Side-chain substitutions in a minibinder against a fungal metallocarboxypeptidase

The target is the peptidase M14 domain of probable metallocarboxypeptidase A from Trichophyton verrucosum.

Target sequence: SYHSYQDHLSYLQDLQGLFRTRSEYVDAGKSHEGRTIPALHIWGSGGKNSKPAIIFHGTIHAREWITTMVTEYMAWSFLSQYNKNADITSIVDNFDIWIFPIVNPDGFAFTQTSNRLWRKNRQPNPNARCPGRDLNRNYPYQWVGPGSSSNPCSDTYRGAQPGDGTEIKVHIANMKKIAANKGIAMFVDWHSYGQLFMSPYGYSCTARPPTDARHQELSRIFAQALKAVHGTPYKTGPICNTIYQVNGDSVDYALEVLKVKLSLTAELRDTGARGFVLPADQIIPSGEETLAGTVAMLKAV

Starting binder sequence: MVEKLIKTVKVHKVPIEYILKLMKDYIKDYAKGKVDIGEEEFKKYVNEILVDIENHLKRLKIQLEFVIENS

Co-folded model of the target and the binder:
């Protein structure tokens, strides 16, 4: 089933407690309303911080609850299947894995108490009655454009200045610290819904990074391996060309500013029959197929 | 196929209606003088909420194509 913000914190701490020698529970910083942004840091036989990093973000948009569950499912799988599954063992031995299941905790809590369809953070906007900034329009790269809104009352409000979201400052600070160690091999921002796995860019439908062909190849590997588990079809392609233009997104920022080698984003289940309110009995199947796609993709790196 | 298409339209109605509510509330706030901007800036800001609706319609199109392709 789905859980409260506090239950998620307890779960992450309990999970770390079961795997103390290969994991760390991290308080990455505070949201605008003072909530911990939690992370689980997972490493293999080379020790903490010995390998290039993987970073998974979940719940940047508050209403996208399946992303919380799936990112935690993958954290549990990387920990519990180490030395029991050869592919997972190899991945954990070759990558320093960071999982942030709730990067927008104030919004997440608000969806549980007040408004199930809330998307943004809960930060007040000066001289406006509508709170909240779209955290996935707030990153300081290609921040202004038709892929975001200047209206504080819009669901896609970019903020007043680039990176002025309290939670975005925490995200960026943590990604910079991780990058400064051994670099970041892959960043994935997990969203729902739509069954899409997408590559840069969001800000332009015509610009391509030098690594475009590699990103799209890895996206297809993810989708094919995912489909083999439960038959769930995914569409792949660059963000702008697959859904619409998105300015100030995490994927573009991670690739172009932080020089993350591979930067991707997902829209998890479903294709709209249930949308954001995906039934709890789909949590485990979503985790299983997403793990399979992720493992196949990481093996190909 | 037909039942899945109907369900997809029904569920996509929910986020569209939510954005329409955001737009209505914004227009009411402007009419009450709670949004201190000129008429041209107000029109721009309403249009930006309309863009959110347009994006949800693009999402609906993608999802209906999925249903058709996988039926």
């Amino acid at each position: 089933s789905y859980h409260s913000y506090q239950d998620h914190l307890s779960y992450l701490q309990d999970l770390q407690g079961l795997f103390r020698t290969r994991s760390e529970y991290v308080d990455a910083g505070k949201s605008h309303e003072g909530r911990t942004i939690p992370a689980l840091h997972i490493w293999g036989s080379g020790g903490k911080n010995s390998k290039p990093a993987i970073i998974f973000h979940g719940t940047i948009h508050a209403r996208e609850w399946i992303t919380t569950m799936v990112t935690e499912y993958m954290a549990w799988s990387f920990l519990s299947q180490y030395n029991k599954n050869a592919d997972i063992t190899s991945i954990v031995d070759n990558f320093d894995i960071w999982i942030f299941p709730i990067v927008n905790p104030d919004g997440f809590a608000f969806t549980q108490t007040s408004n199930r369809l809330w998307r943004k953070n809960r930060q007040p906007n000066p001289n406006a009655r509508c709170p909240g900034r779209d955290l996935n329009r707030n990153y300081p790269y290609q921040w202004v454009g038709p892929g975001s809104s200047s209206n504080p009352c819009s669901d896609t409000y970019r903020g007043a200045q680039p990176g002025d979201g309290t939670e975005i400052k925490v995200h960026i600070a943590n990604m910079k610290k991780i990058a400064a160690n051994k670099g970041i091999a892959m960043f994935v921002d997990w969203h729902s819904y739509g069954q899409l796995f997408m590559s840069p860019y969001g800000y332009s439908c015509t610009a391509r990074p030098p690594t475009d062909a590699r990103h799209q190849e890895l996206s297809r590997i993810f989708a094919q391996a995912l489909k083999a588990v439960h038959g769930t079809p995914y569409k792949t392609g660059p963000i702008c060309n697959t859904i619409y233009q998105v300015n100030g997104d995490s994927v573009d920022y991670a690739l172009e500013v932080l020089k993350v080698k591979l930067s991707l984003t997902a829209e998890l289940r479903d294709t709209g029959a249930r949308g954001f309110v995906l039934p709890a009995d789909q949590i485990i199947p979503s985790g299983e197929e997403t793990l399979a796609g992720t493992v196949a993709m990481l093996k190909a790196v | 196929m037909v039942e899945k298409l109907i369900k997809t339209v029904k569920v996509h109605k929910v986020p569209i209606e939510y954005i329409l509510k955001l737009m209505k509330d914004y227009i009411k706030d402007y009419a009450k003088g709670k949004v201190d901007i000129g008429e041209e800036e107000f029109k721009k800001y309403v249009n930006e909420i309309l863009v959110d609706i347009e994006n949800h319609l693009k999402r609906l199109k993608i999802q209906l194509e999925f249903v058709i392709e996988n039926s």

All structures and binding effects described here are model predictions, and experiments might show something different.

Step 1. Changing lysine 7 to glutamate in the starting design seems, by prediction, inconsequential for binding. Lys7, in the binder's first helix, rests against target Ala273, whereas glutamate only grazes Ala273 and neighboring Gly272. Tolerance of a charge reversal suggests that this side chain contributes little. Lys7 stays.

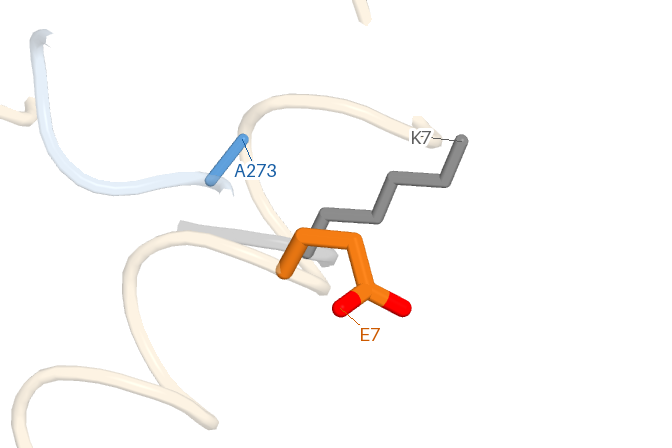
Lysine 7 to glutamate beside target Ala273, with the old side chain gray, the new one orange and target residues blue. Throughout, dashed lines are the polar contacts of just the one model drawn; the description keeps to bonds found in a majority of the models.

Step 2. For the phenylalanine 66 to isoleucine variant, predicted affinity is far lower than for the starting design. Phe66, in the second helix, lies against target Gln195, Pro233, Tyr234, Lys235 and Thr271. The variant cannot be placed reliably, but a smaller, branched side chain probably covers this broad patch poorly. Phe66 stays.

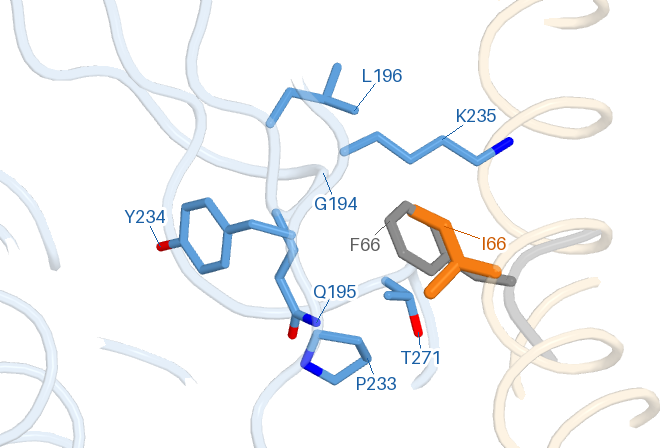
Phenylalanine 66 to isoleucine, with target residues including Gln195, Pro233 and Tyr234.

Step 3. The tyrosine 26 to phenylalanine substitution is expected to leave the binder much better able to bind. Both rings meet target Cys153 from the first helix, so removing the hydroxyl may spare a polar group an unfavorable burial. Elsewhere, binder Thr8, Tyr45 and Arg59 gain contacts with target Gly272, Pro152 and Ile243, respectively. This becomes the best design so far.

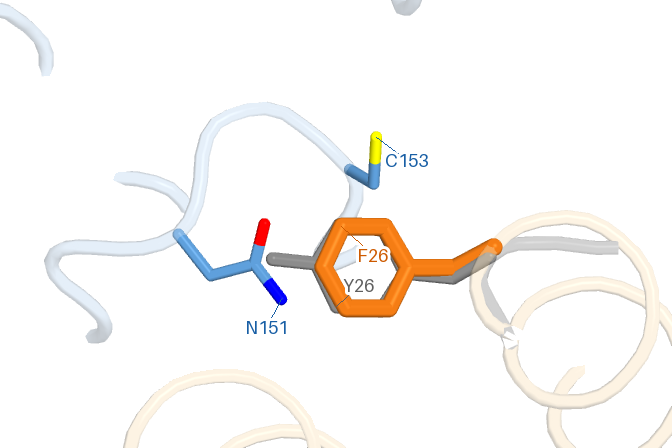
Tyrosine 26 to phenylalanine beside target Asn151 and Cys153.

Step 4. If threonine 8 is changed to lysine, the best design so far is predicted to bind less strongly. In the first helix, packing against target Gly272 gives way to hydrogen bonds with target Thr271. Binder Glu69 gains a salt bridge to target Lys235, while binder Arg59 leaves target Ile243. These contacts do not clearly explain the decline, and Thr8 is kept.

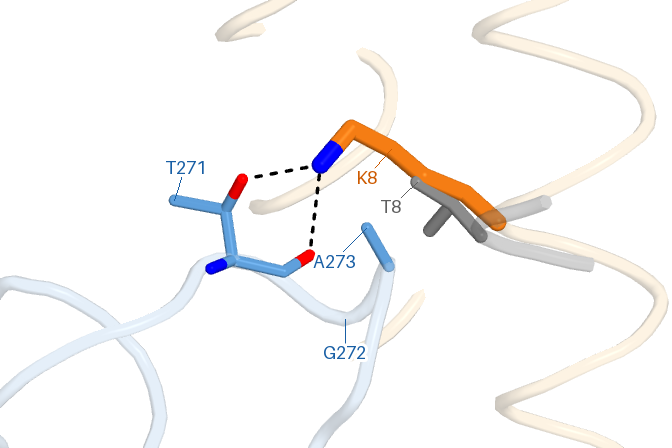
Threonine 8 to lysine near target Thr271, Gly272 and Ala273.

Step 5. Changing glutamine 63 to alanine in the best design so far appears to matter little for predicted binding. Gln63, in the second helix, touches target Gly194 and Thr271 and hydrogen-bonds to the Gly194 backbone. Alanine scarcely reaches Thr271, which suggests that the hydrogen bond brings little net benefit. The substitution is not carried forward.

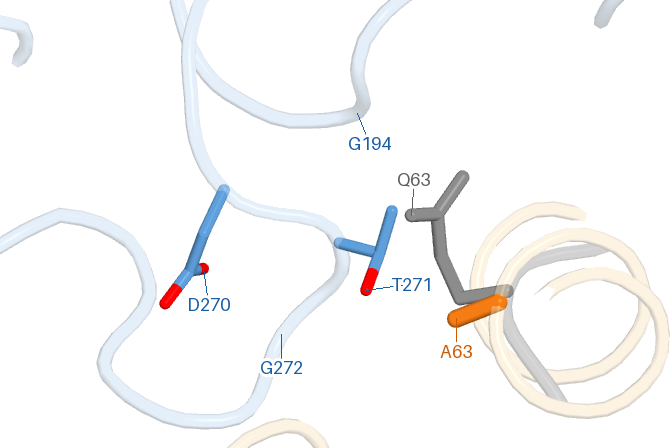
Glutamine 63 to alanine, with target residues including Gly194 and Thr271.

Step 6. The tyrosine 45 to threonine variant has far lower computed affinity than the best design so far. From the second helix, Tyr45 lies along the target loop of Ser150, Asn151 and Pro152, with a backbone hydrogen bond to Asn151. No dependable binding arrangement emerges for threonine, which may be too short to cover the loop. Tyr45 stays.

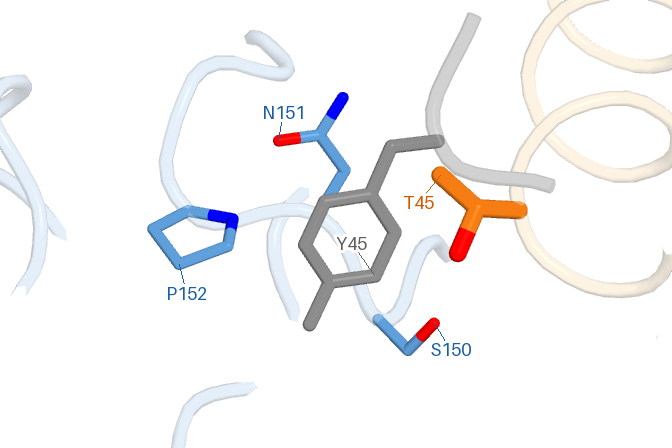
Tyrosine 45 to threonine beside target Ser150, Asn151 and Pro152.

Step 7. Phenylalanine 66 to isoleucine, now tried with binder Phe26 present, is expected to leave the design less able to bind. Isoleucine keeps target Pro233 and Thr271 and touches Lys235, but loses Gln195 and Tyr234. A new salt bridge from binder Glu65 to target Lys235 apparently cannot make up for the ring's wider coverage. Phe66 is again retained.

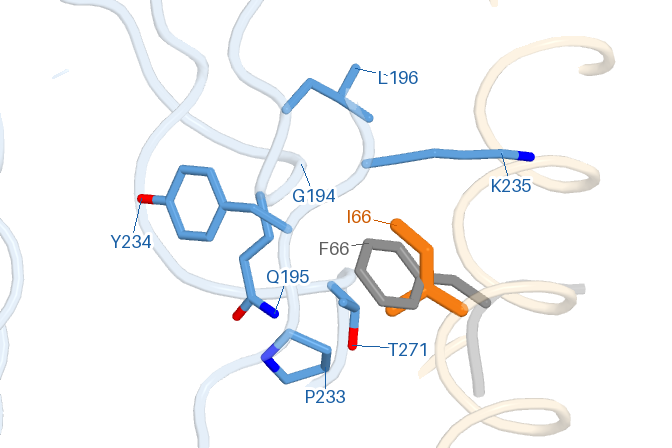
Phenylalanine 66 to isoleucine, with target residues including Pro233, Lys235 and Thr271.

Step 8. If isoleucine 19 is changed to lysine, the binder is predicted to bind less strongly. Ile19, in the first helix, sits against target Asp155, and lysine replaces that packing with a salt bridge. Binder Tyr18 and Lys58 also lose packing with target Asn115 and Tyr244, respectively. The ion pair may not repay the cost of stripping water from its charges. Ile19 stays.

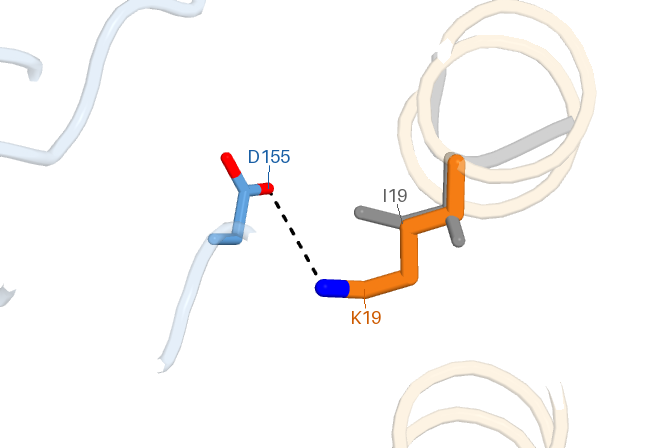
Isoleucine 19 to lysine beside target Asp155.

Step 9. Changing phenylalanine 26 to histidine seems, by prediction, highly unfavorable to binding. Phe26 contacts target Cys153, whereas the variant has no reliably modelled position. Histidine and tyrosine are both more polar than phenylalanine and both fare worse, suggesting that this site prefers a nonpolar ring. Phe26 is kept.

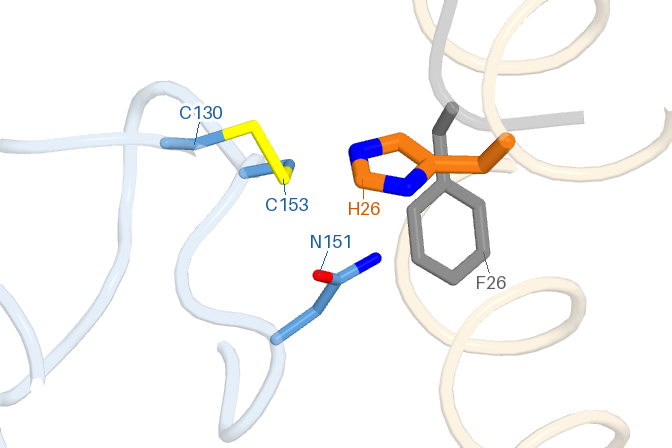
Phenylalanine 26 to histidine near target Cys130, Asn151 and Cys153.

Step 10. For the aspartate 29 to asparagine variant, predicted affinity falls far below that of the best design so far. Asp29, in the first helix, forms a salt bridge with target Arg129, which asparagine hardly touches. Binder Tyr18 also loses packing against target Asn115. Because aspartate and asparagine are similar in size, the charge is probably what matters. Asp29 stays.

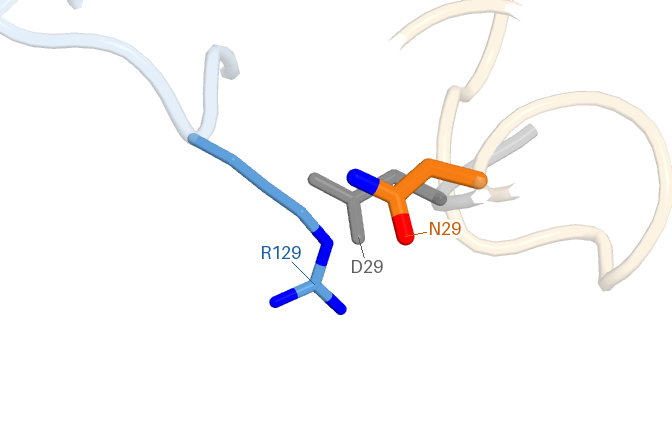
Aspartate 29 to asparagine beside target Arg129.

Step 11. The tyrosine 45 to histidine substitution is expected to leave the binder much less able to bind. Tyrosine's fit along target Ser150 to Pro152 gives way to an uncertain complex. Taken with the threonine result, this suggests that the loop needs a large ring, and Tyr45 is retained.

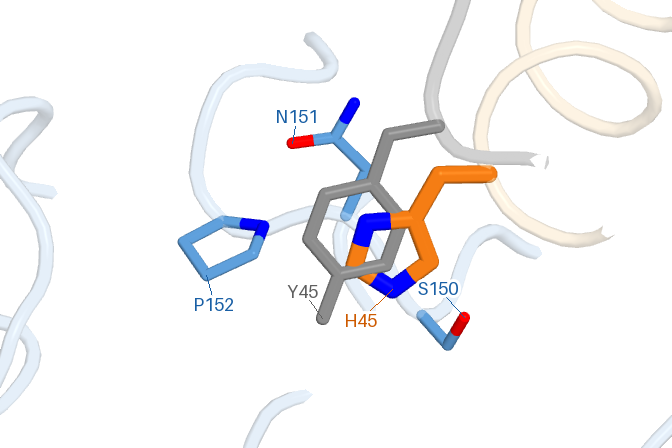
Tyrosine 45 to histidine beside target Ser150, Asn151 and Pro152.

Step 12. If threonine 8 is changed to histidine, the binder is predicted to bind about as strongly. Where threonine touches only target Gly272, histidine spans Thr271 to Ala273 and hydrogen-bonds to Thr271. Binder His12 also gains a hydrogen bond to that threonine's backbone. The added contacts bring no clear advantage, so Thr8 stays.

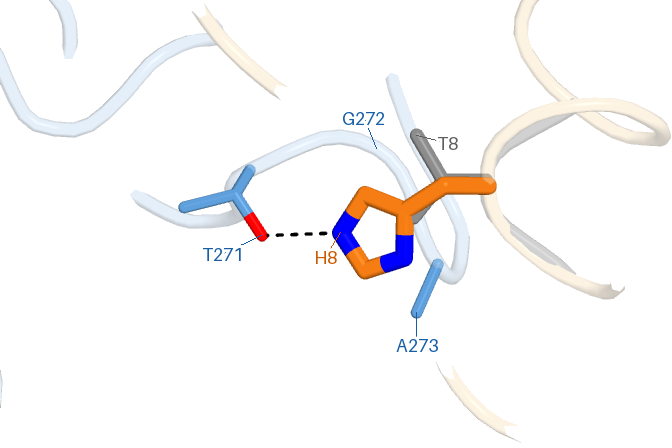
Threonine 8 to histidine near target Thr271, Gly272 and Ala273.

Step 13. Changing asparagine 70 to isoleucine appears strongly unfavorable to predicted binding. Both side chains touch target Pro233 from the end of the second helix, so the local contact does not explain the result. Binder Lys58, Arg59 and Gln63 each lose an interaction while Phe66 and Glu69 engage target Lys235, which may reflect a shift of the helix. Asn70 is kept.

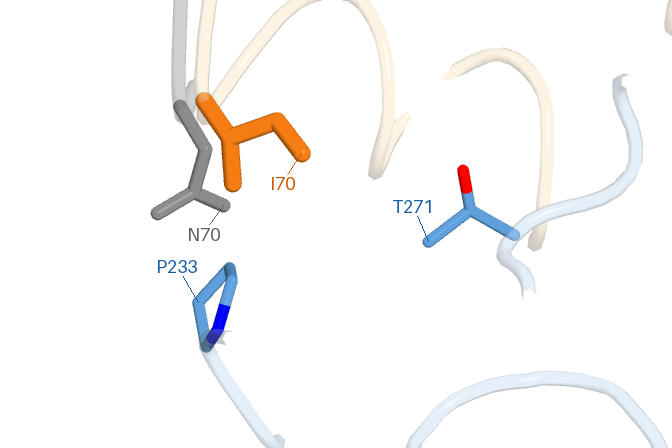
Asparagine 70 to isoleucine near target Pro233 and Thr271.

Step 14. The asparagine 55 to tryptophan variant has much lower computed affinity than the best design so far. Asn55 rests against target Tyr244 from the middle of the second helix. The variant yields no trustworthy complex, perhaps because the bulky indole lacks room. Asn55 stays.

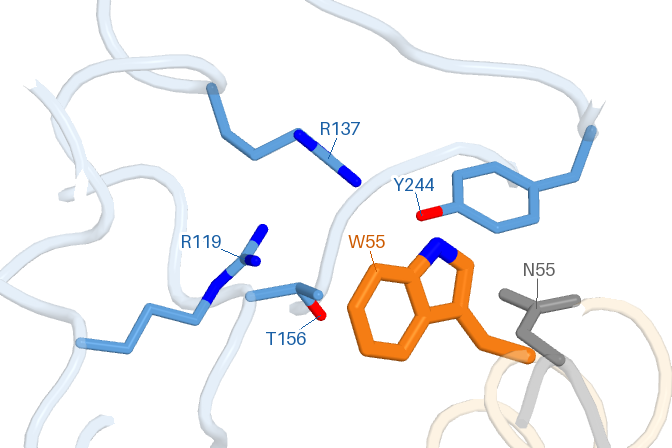
Asparagine 55 to tryptophan among target Arg119, Arg137, Thr156 and Tyr244.

Step 15. Asparagine 55 to glutamate is expected to leave the binder far less able to bind. Its placement is uncertain, so the fate of the contact with target Tyr244 is unknown. Glutamate and tryptophan differ chemically but are both larger than asparagine, which hints at a size limit. Asn55 is retained.

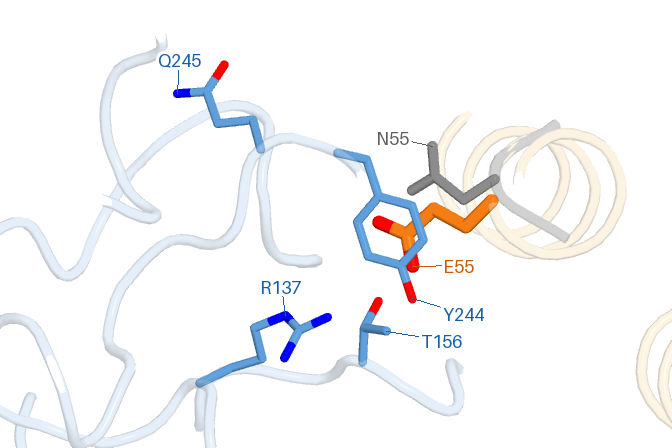
Asparagine 55 to glutamate among target Arg137, Thr156, Tyr244 and Gln245.

Step 16. If glutamine 63 is changed to serine, the binder is predicted to bind much less strongly. The hydrogen bond to the backbone of target Gly194 is exchanged for one to the backbone of target Thr271. Since alanine is tolerated, losing glutamine's contacts is not a sufficient explanation, and the new bond may favor a poorer arrangement. Gln63 stays.

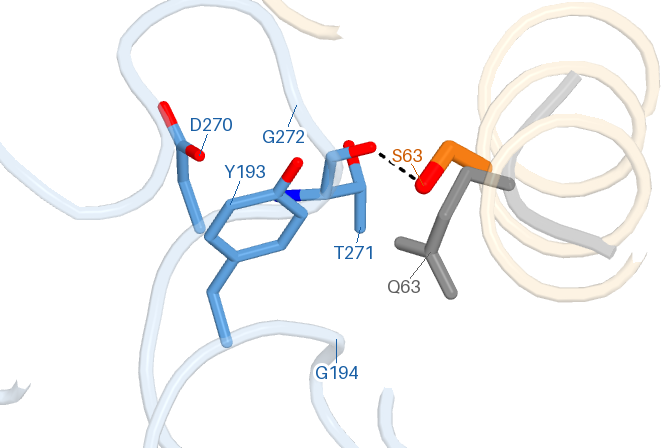
Glutamine 63 to serine, with target residues including Tyr193, Gly194 and Thr271.

Step 17. Changing valine 11 to glycine seems, by prediction, highly favorable to binding. Val11, in the first helix, lies against target Gly272, Ala273 and Arg274, while glycine only brushes the first two. Binder Thr8 loses target Gly272, but binder His12 now meets it and hydrogen-bonds to the backbone of target Thr271. Although glycine usually destabilizes helices, removing the side chain may let this target loop settle closer. The substitution is kept.

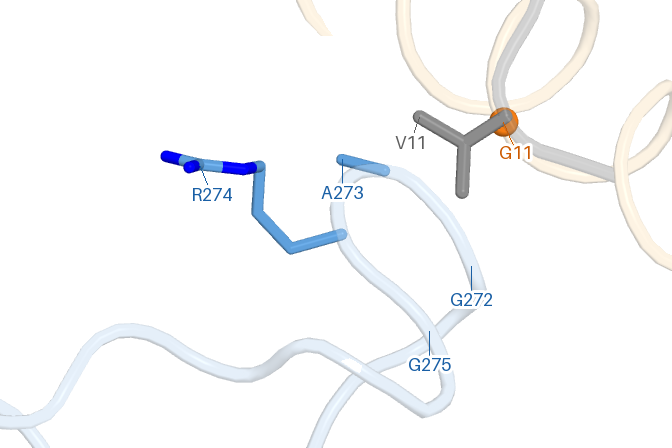
Valine 11 to glycine beside target Gly272, Ala273, Arg274 and Gly275.

The best design overall combines tyrosine 26 to phenylalanine with valine 11 to glycine, and is predicted to bind far better than the starting design.

Final binder sequence: MVEKLIKTVKGHKVPIEYILKLMKDFIKDYAKGKVDIGEEEFKKYVNEILVDIENHLKRLKIQLEFVIENS

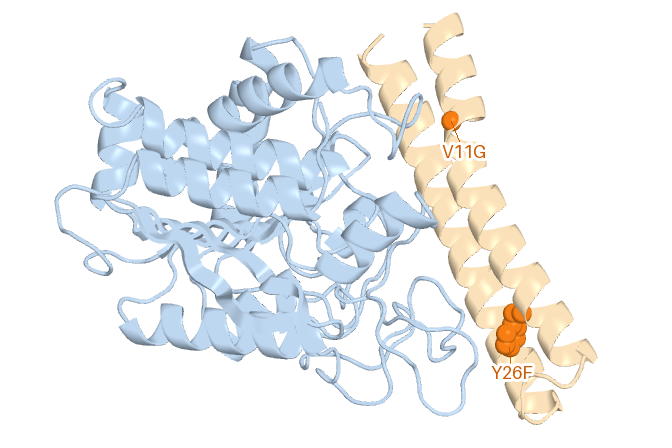
The final complex, with the target pale blue, the binder pale orange and the side chains that differ from the start as orange spheres.

Against this target, the predictions favor three aromatic side chains on the binder: nonpolar Phe26 against target Cys153, Tyr45 along target Ser150 to Pro152, and Phe66 across the patch around target Pro233. They also favor a negative charge at binder position 29 facing target Arg129, isoleucine over lysine at 19, asparagine at 55 and 70, and glycine over valine at 11. Binder His12, Glu48, Asp52 and Arg59 supply further modelled polar contacts, though no substitution tests them.

The predictions disfavor smaller or more polar replacements for the three rings, a neutral amide at 29, larger residues at 55, isoleucine at 70, lysine at 8 and serine at 63. They tolerate glutamate at 7, histidine at 8 and alanine at 63. Overall, they favor a close fit to the target's loops over simply adding hydrogen bonds or salt bridges.